Interviewer: The target is methylated-DNA-[protein]-cysteine S-methyltransferase DNA binding domain-containing protein.

Its sequence is: MKPFTERAVNIIADIPQGKVMTYGQIAELAGSPRAARQVVRILHSMSEKYKLPWHRVLNSKGEIGFRDEEQMMGQRLSLEAEGVHFIGNNRIELGKYQHHPESEWNTHTEVSIKQTENEGK

The starting minibinder is: QNSRRSLKEGRSLLEMLISIAPDIRFASEEAEARFERMLRELQEALERGDAEEFWRIFYRYFEEDQ

The two are predicted to dock like this:
């Protein structure tokens, strides 16, 4: 597995219930900000195998990308079951639900752990 | 088992690729044009019902980003 793919899979797998991320956000955090297309490919090829919460990934407008009504409603229902409220048929308020893992990493736990690991190991 | 990719699967993938266009930071106008061309070719393959051509176009495009 390529390093970018491995990082993207881990980021997606760790999206908390009731939160979402965008394709571009995942690509940037995985180390290739121009690779949102690759995130779509990864979700398509690997979600079933790795049990990825693909339903928690939306575009940068906070929209479900499927135009097929059955697939769109399936993703919407999965998010609604997790407490996400839609403001239209396929859109959410990203500011309310967007997960920012680097913010959590930078507040105390991630920064402290990484510094300790580098120094003590 | 056999990796027979369907047209239904391809249509869903194409819809997702179209929907993420606002998320893409293209390196150049040429990179953007190549992406848009790939999308058009995928759509045409779907309209012809040509699953084999659809998946050939898809894998070829992403192979160049190896």

Every structure and effect described here is computed, not measured. What does E9N+F58Y do to the binder?

Designer: Predicted affinity rises, and this mutant becomes the template for further replacements. Glu9 in helix 1 hydrogen-bonds to target His44, and Phe58 in helix 3 rests against target Arg41. Asn9 and Tyr58 only graze those partners, so the contacts don't explain the gain.

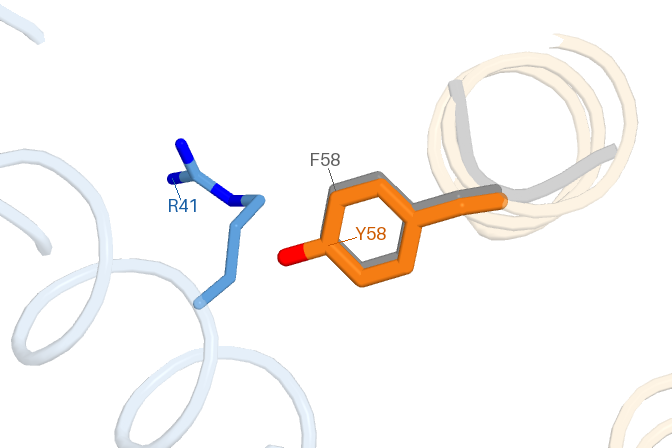
F58Y beside target Arg41, with the old side chain gray, the new one orange and target residues blue. Each close-up shows one of several predicted models, with close polar atoms joined by dashes; some don't hold up in repeat predictions, and the text doesn't count them.

Interviewer: What about M16N+D23T, both in helix 1?

Designer: Predicted binding is far weaker, and no reliable pose emerges. In the template, Met16 lies against target Tyr23, Gly65 and Phe66, while Asp23 hydrogen-bonds to the target backbone at Tyr23, Gly24 and Ser60. Losing either the nonpolar chain or the carboxylate could be responsible.

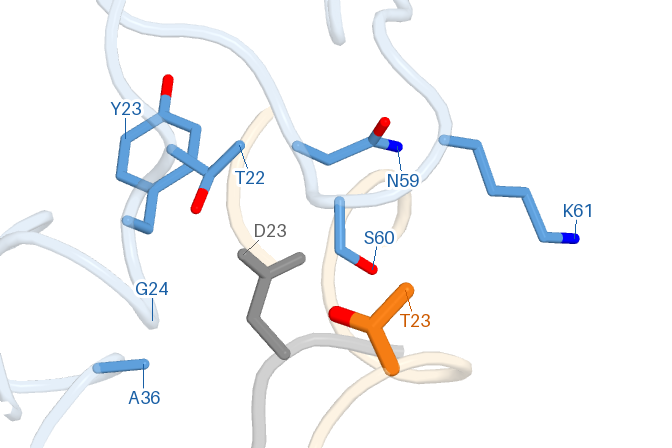
D23T laid onto the template's pose, near target Tyr23, Gly24 and Ser60.

Interviewer: And I20V+F26L?

Designer: It is expected to reduce affinity. Val20 in helix 1 keeps isoleucine's contacts with target Tyr23, Ala36 and Val40 but loses Arg37, which Leu26 in the following loop still touches. Two neighboring contacts also disappear, and neither replacement can be singled out.

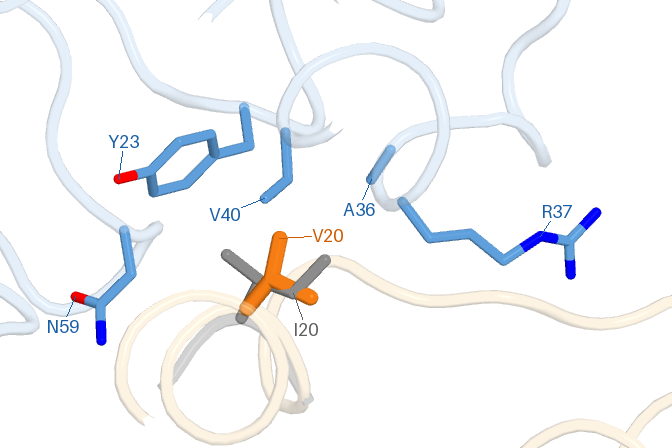
I20V among target Tyr23, Ala36, Arg37 and Val40.

Interviewer: How does I20E+A27E fare?

Designer: It is strongly disfavored by the calculation. Glu20 loses target Arg37 and Val40, while loop position 27 stays against target Arg34. Placing a charge in the largely nonpolar patch around position 20 is a plausible cost.

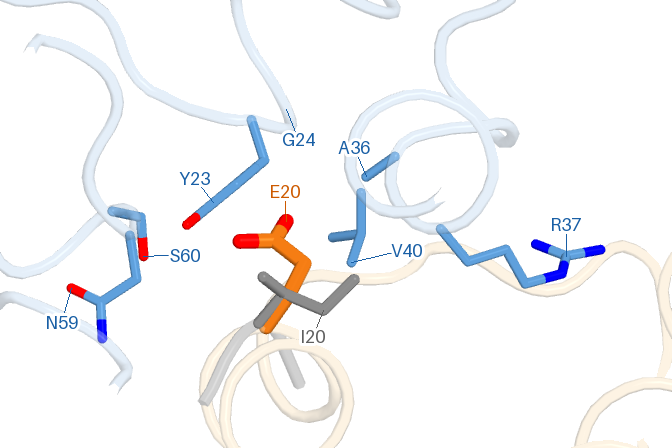
I20E near target Tyr23, Ala36, Arg37 and Val40.

Interviewer: What happens with S19Q+W55Y?

Designer: Predicted affinity falls sharply. Gln19 in helix 1 adds hydrogen bonds to target Tyr23 and the Glu63 backbone, but binder Met16 and Ile20 each lose a contact, perhaps through crowding. In helix 3, Tyr55 only brushes target His44, which the larger tryptophan leans on.

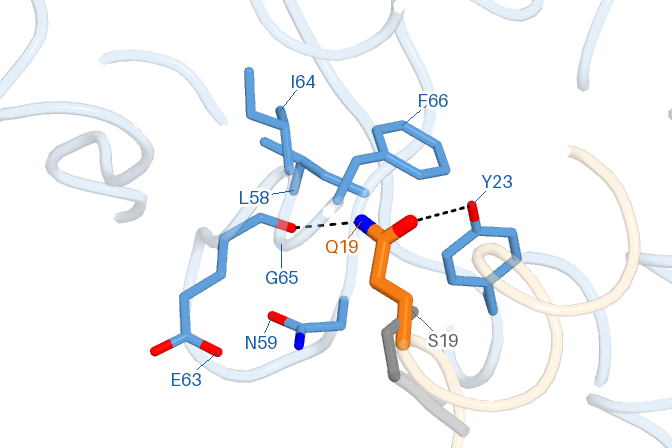
S19Q beside target Tyr23, Asn59, Glu63 and Ile64.

Interviewer: And E15K+I24A?

Designer: Predicted binding is weaker. Lys15 in helix 1 touches target Phe66 and Arg67 but lacks glutamate's hydrogen bond to the Arg67 backbone. In the loop, Ala24 gives up isoleucine's contact with target Arg37. New backbone hydrogen bonds nearby apparently don't compensate.

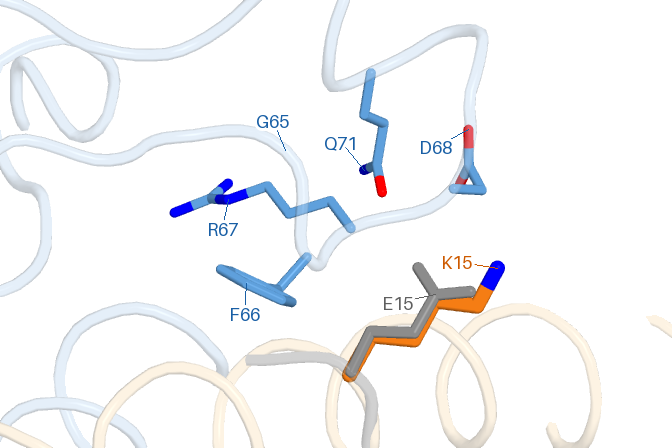
E15K beside target Phe66 and Arg67.

Interviewer: What does S19D+D23E do?

Designer: Predicted affinity is essentially unchanged, so the template stays. Asp19 hydrogen-bonds to target Asn59 but sits near the like-charged Glu63. Glu23 keeps the bonds to target Ser60 and loses those to Tyr23 and Gly24. Retaining a carboxylate may make that tolerable.

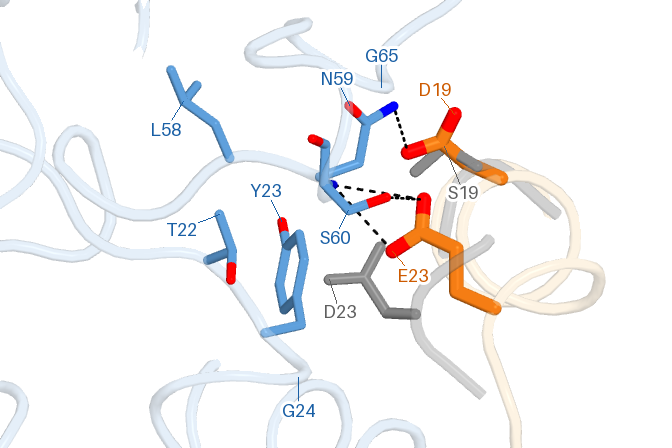
S19D+D23E near target Tyr23, Gly24, Asn59 and Ser60.

Interviewer: How about F35Y+F62W?

Designer: It is computed to be highly unfavorable. Tyr35 in helix 2 and Trp62 in helix 3 keep the phenylalanines' partners, but binder Phe26 and Tyr61 no longer nestle against target Arg37. The larger rings may disturb the cluster around that arginine.

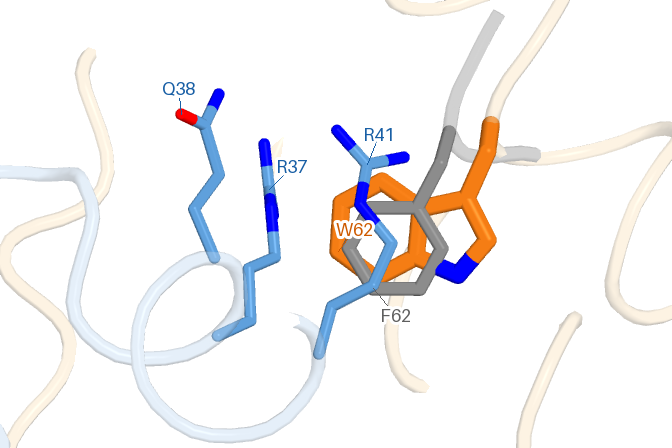
F62W beside target Arg37, Gln38 and Arg41.

Interviewer: And P22V+D65E?

Designer: Predicted binding is much weaker. Val22 in helix 1 keeps proline's contact with target Lys61 and adds Asn59, while Glu65 in helix 3 preserves the salt bridge to target Arg37. Binder Met16 trades target Gly65 for Leu43. None of this clearly explains so large a drop.

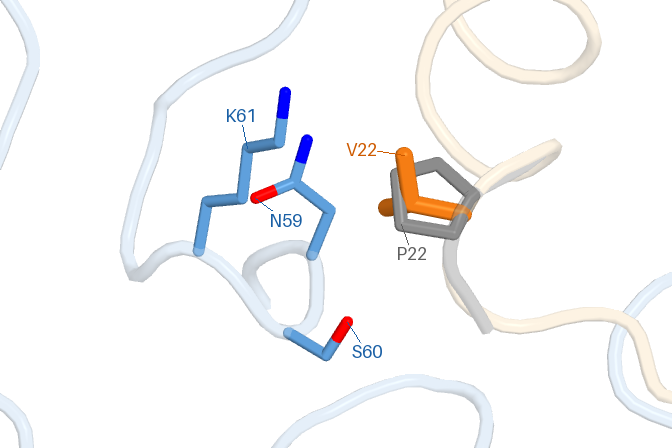
P22V near target Asn59, Ser60 and Lys61.

Interviewer: What comes of S19E+F35E?

Designer: It is expected to reduce affinity greatly. Glu35 forms a salt bridge with target Arg37, but the pose shifts. Position 19 loses its bond to target Asn59, and binder Glu15 and Asp23 lose hydrogen bonds too. New charge pairs seem a poor substitute for the original fit.

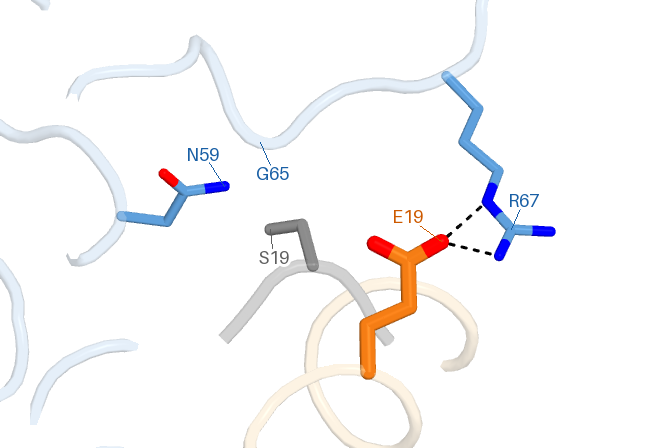
S19E near target Asn59, Gly65 and Arg67.

Interviewer: What about I20Y+F35L?

Designer: Predicted affinity falls steeply, leaving no dependable pose. Tyrosine may be too bulky for isoleucine's place between target Tyr23 and Val40, and leucine may support target Arg37 less well than phenylalanine.

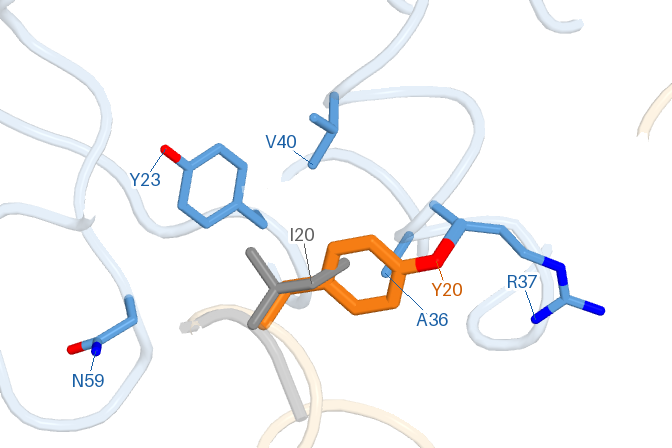
I20Y with target Tyr23, Ala36, Arg37 and Val40.

Interviewer: And I20V+D23K?

Designer: It is heavily disfavored by the calculation, and the binder's placement is uncertain. Val20 also appears in a milder loss, which casts suspicion on Lys23. Its positive side chain cannot accept hydrogen bonds from the target backbone as aspartate does.

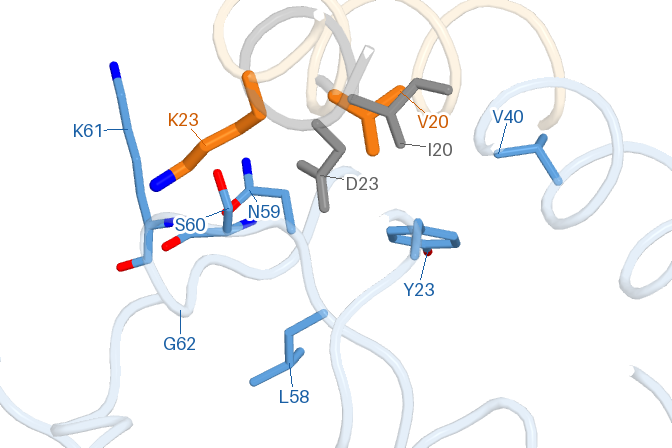
I20V+D23K laid onto the template's pose, near target Tyr23, Val40 and Ser60.

Interviewer: What is the effect of A27E+F62N?

Designer: It is computed to be very unfavorable. Phe62 lies against target Arg37, Gln38 and Arg41, whereas the small, polar Asn62 only skims Arg37, and binder Arg25 and Phe26 lose contacts too. That lost packing may explain the drop. Glu27 stays against target Arg34, but it appears in an earlier large loss and could contribute.

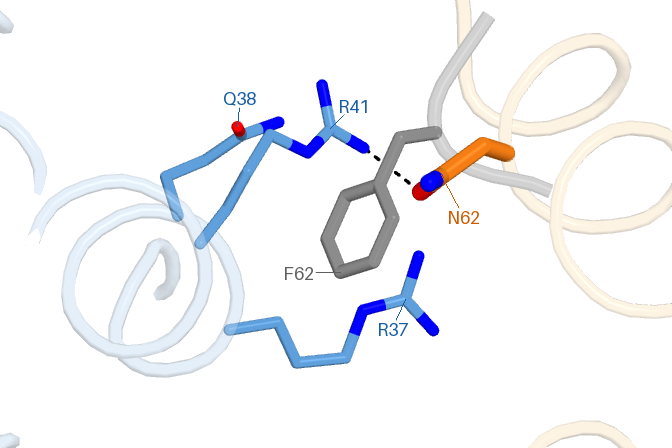
F62N beside target Arg37, Gln38 and Arg41.

Interviewer: How does L13S+D23Y fare?

Designer: Predicted binding is far weaker, without a trustworthy pose. The mutant removes both the helix 1 leucine that meets target His44 and the carboxylate at target Ser60, possibly loosening the helix in two places.

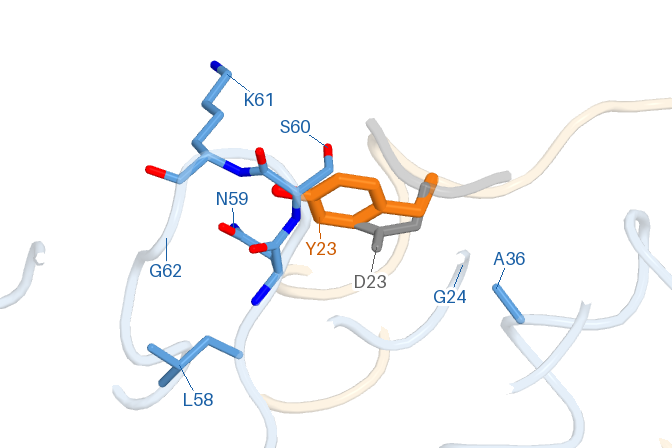
D23Y laid onto the template's pose, near target Gly24, Asn59 and Ser60.

Interviewer: What does E15D+D65L do?

Designer: It is expected to enhance affinity, and both replacements join the template. Asp15 keeps the bond to the backbone of target Arg67. Leu65 exchanges a salt bridge for packing against target Arg37, and binder Arg25 gains a backbone hydrogen bond to target Arg34. Arginine's hydrocarbon stem may suit leucine, though the credit can't be divided.

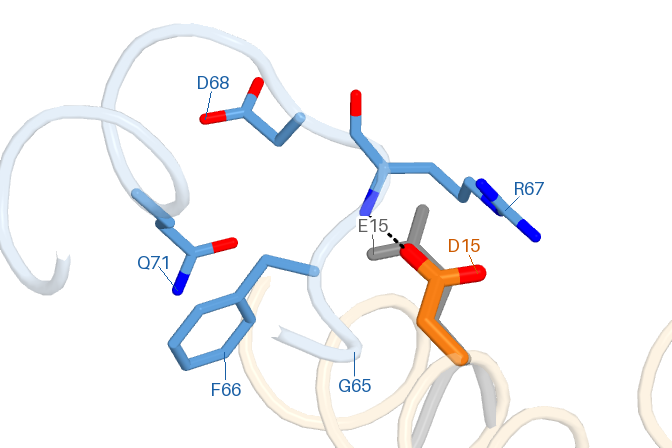
E15D beside target Phe66, Arg67 and Asp68.

Interviewer: And R25I+F62M?

Designer: Predicted affinity holds about level, and the template is retained. Ile25 in the loop still touches target Pro33 and Arg34, without arginine's salt bridge to target Glu28 or its backbone bond. Met62 reaches target Arg37, Gln38 and Arg41 as phenylalanine does, suggesting that a ring isn't essential.

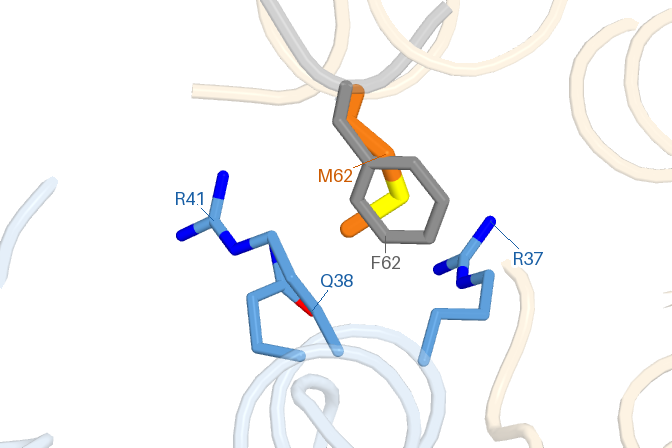
F62M beside target Arg37, Gln38 and Arg41.

Interviewer: What about L13F+R25E?

Designer: It is computed to be unfavorable. Phe13 extends beyond target His44 to Val40 and Arg41, but Glu25 retains only the backbone bond to target Arg34. Binder Asp23 also loses target Tyr23, so the added contacts may come at the expense of more useful ones.

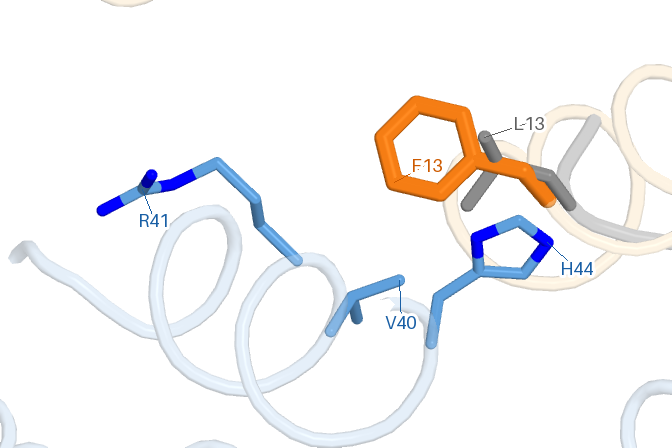
L13F beside target Val40, Arg41 and His44.

Interviewer: And S19H+R25Y?

Designer: Predicted affinity falls. His19 adds hydrogen bonds to target Asn59 and the Glu63 backbone, while Tyr25 loses target Glu28 and Pro33. Binder Ser12 and Trp55 lose contacts as well. As with glutamine, bulk at position 19 may unsettle the surrounding fit.

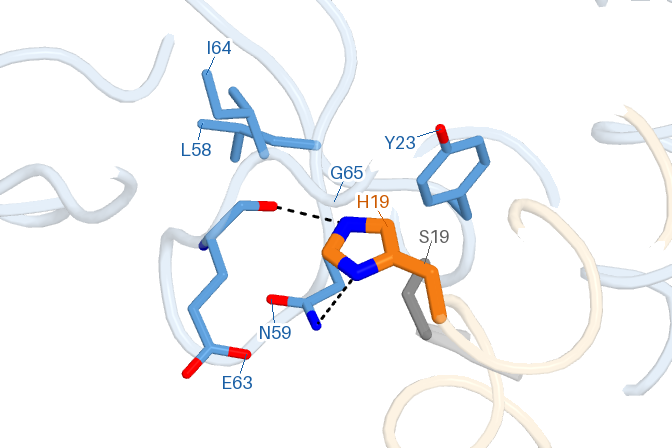
S19H among target Tyr23, Asn59, Glu63 and Ile64.

Interviewer: What happens with I20A+F26Y?

Designer: Predicted binding is stronger, and this becomes the template. Of isoleucine's partners, Ala20 keeps only target Tyr23, while Tyr26 stays against target Arg37. The loop loses its backbone bonds to target Arg34, and binder Ser19 gains a hydrogen bond to target Asn59. Alanine might let the helix settle closer, but its effect isn't isolated.

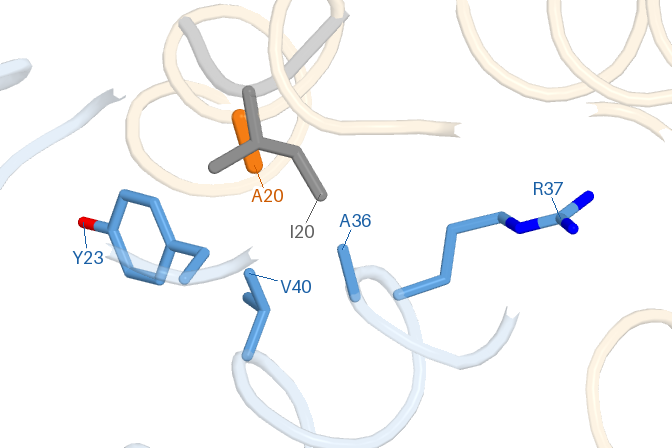
I20A near target Tyr23, Ala36, Arg37 and Val40.

Interviewer: Which design comes out best overall?

Designer: The one carrying E9N+E15D+I20A+F26Y+F58Y+D65L, with a confidently modelled interface and far stronger predicted binding than the start.

Its sequence is: QNSRRSLKNGRSLLDMLISAAPDIRYASEEAEARFERMLRELQEALERGDAEEFWRIYYRYFEELQ

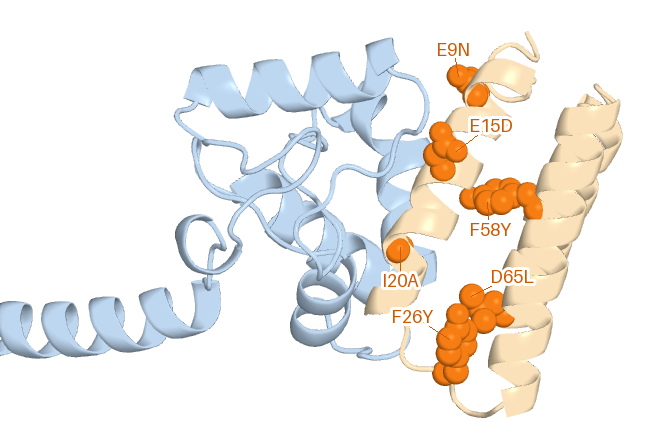
The final complex, with the target pale blue, the binder pale orange and side chains that differ from the start as orange spheres.

Interviewer: So what does this target want from a binder?

Designer: Along helix 1, the predictions favor a carboxylate at 23 for target Ser60 and the nearby backbone, and an acidic residue at 15 for target Arg67. Nonpolar binder residues Leu13, Met16 and Leu17 cover target Val40, Leu43, His44 and Phe66. Short side chains fare best at binder positions 19 and 20, with Ala20 accompanied by Tyr26.

Around target Arg37, the predictions favor aromatic or nonpolar side chains at binder positions 24, 26, 35, 61, 62 and 65. They disfavor mutants that remove the acid at 23, enlarge 19 beyond aspartate, put a charge or ring at 20, replace Phe35, or put tryptophan or asparagine at 62. Since the replacements come in pairs, each of these preferences is an inference.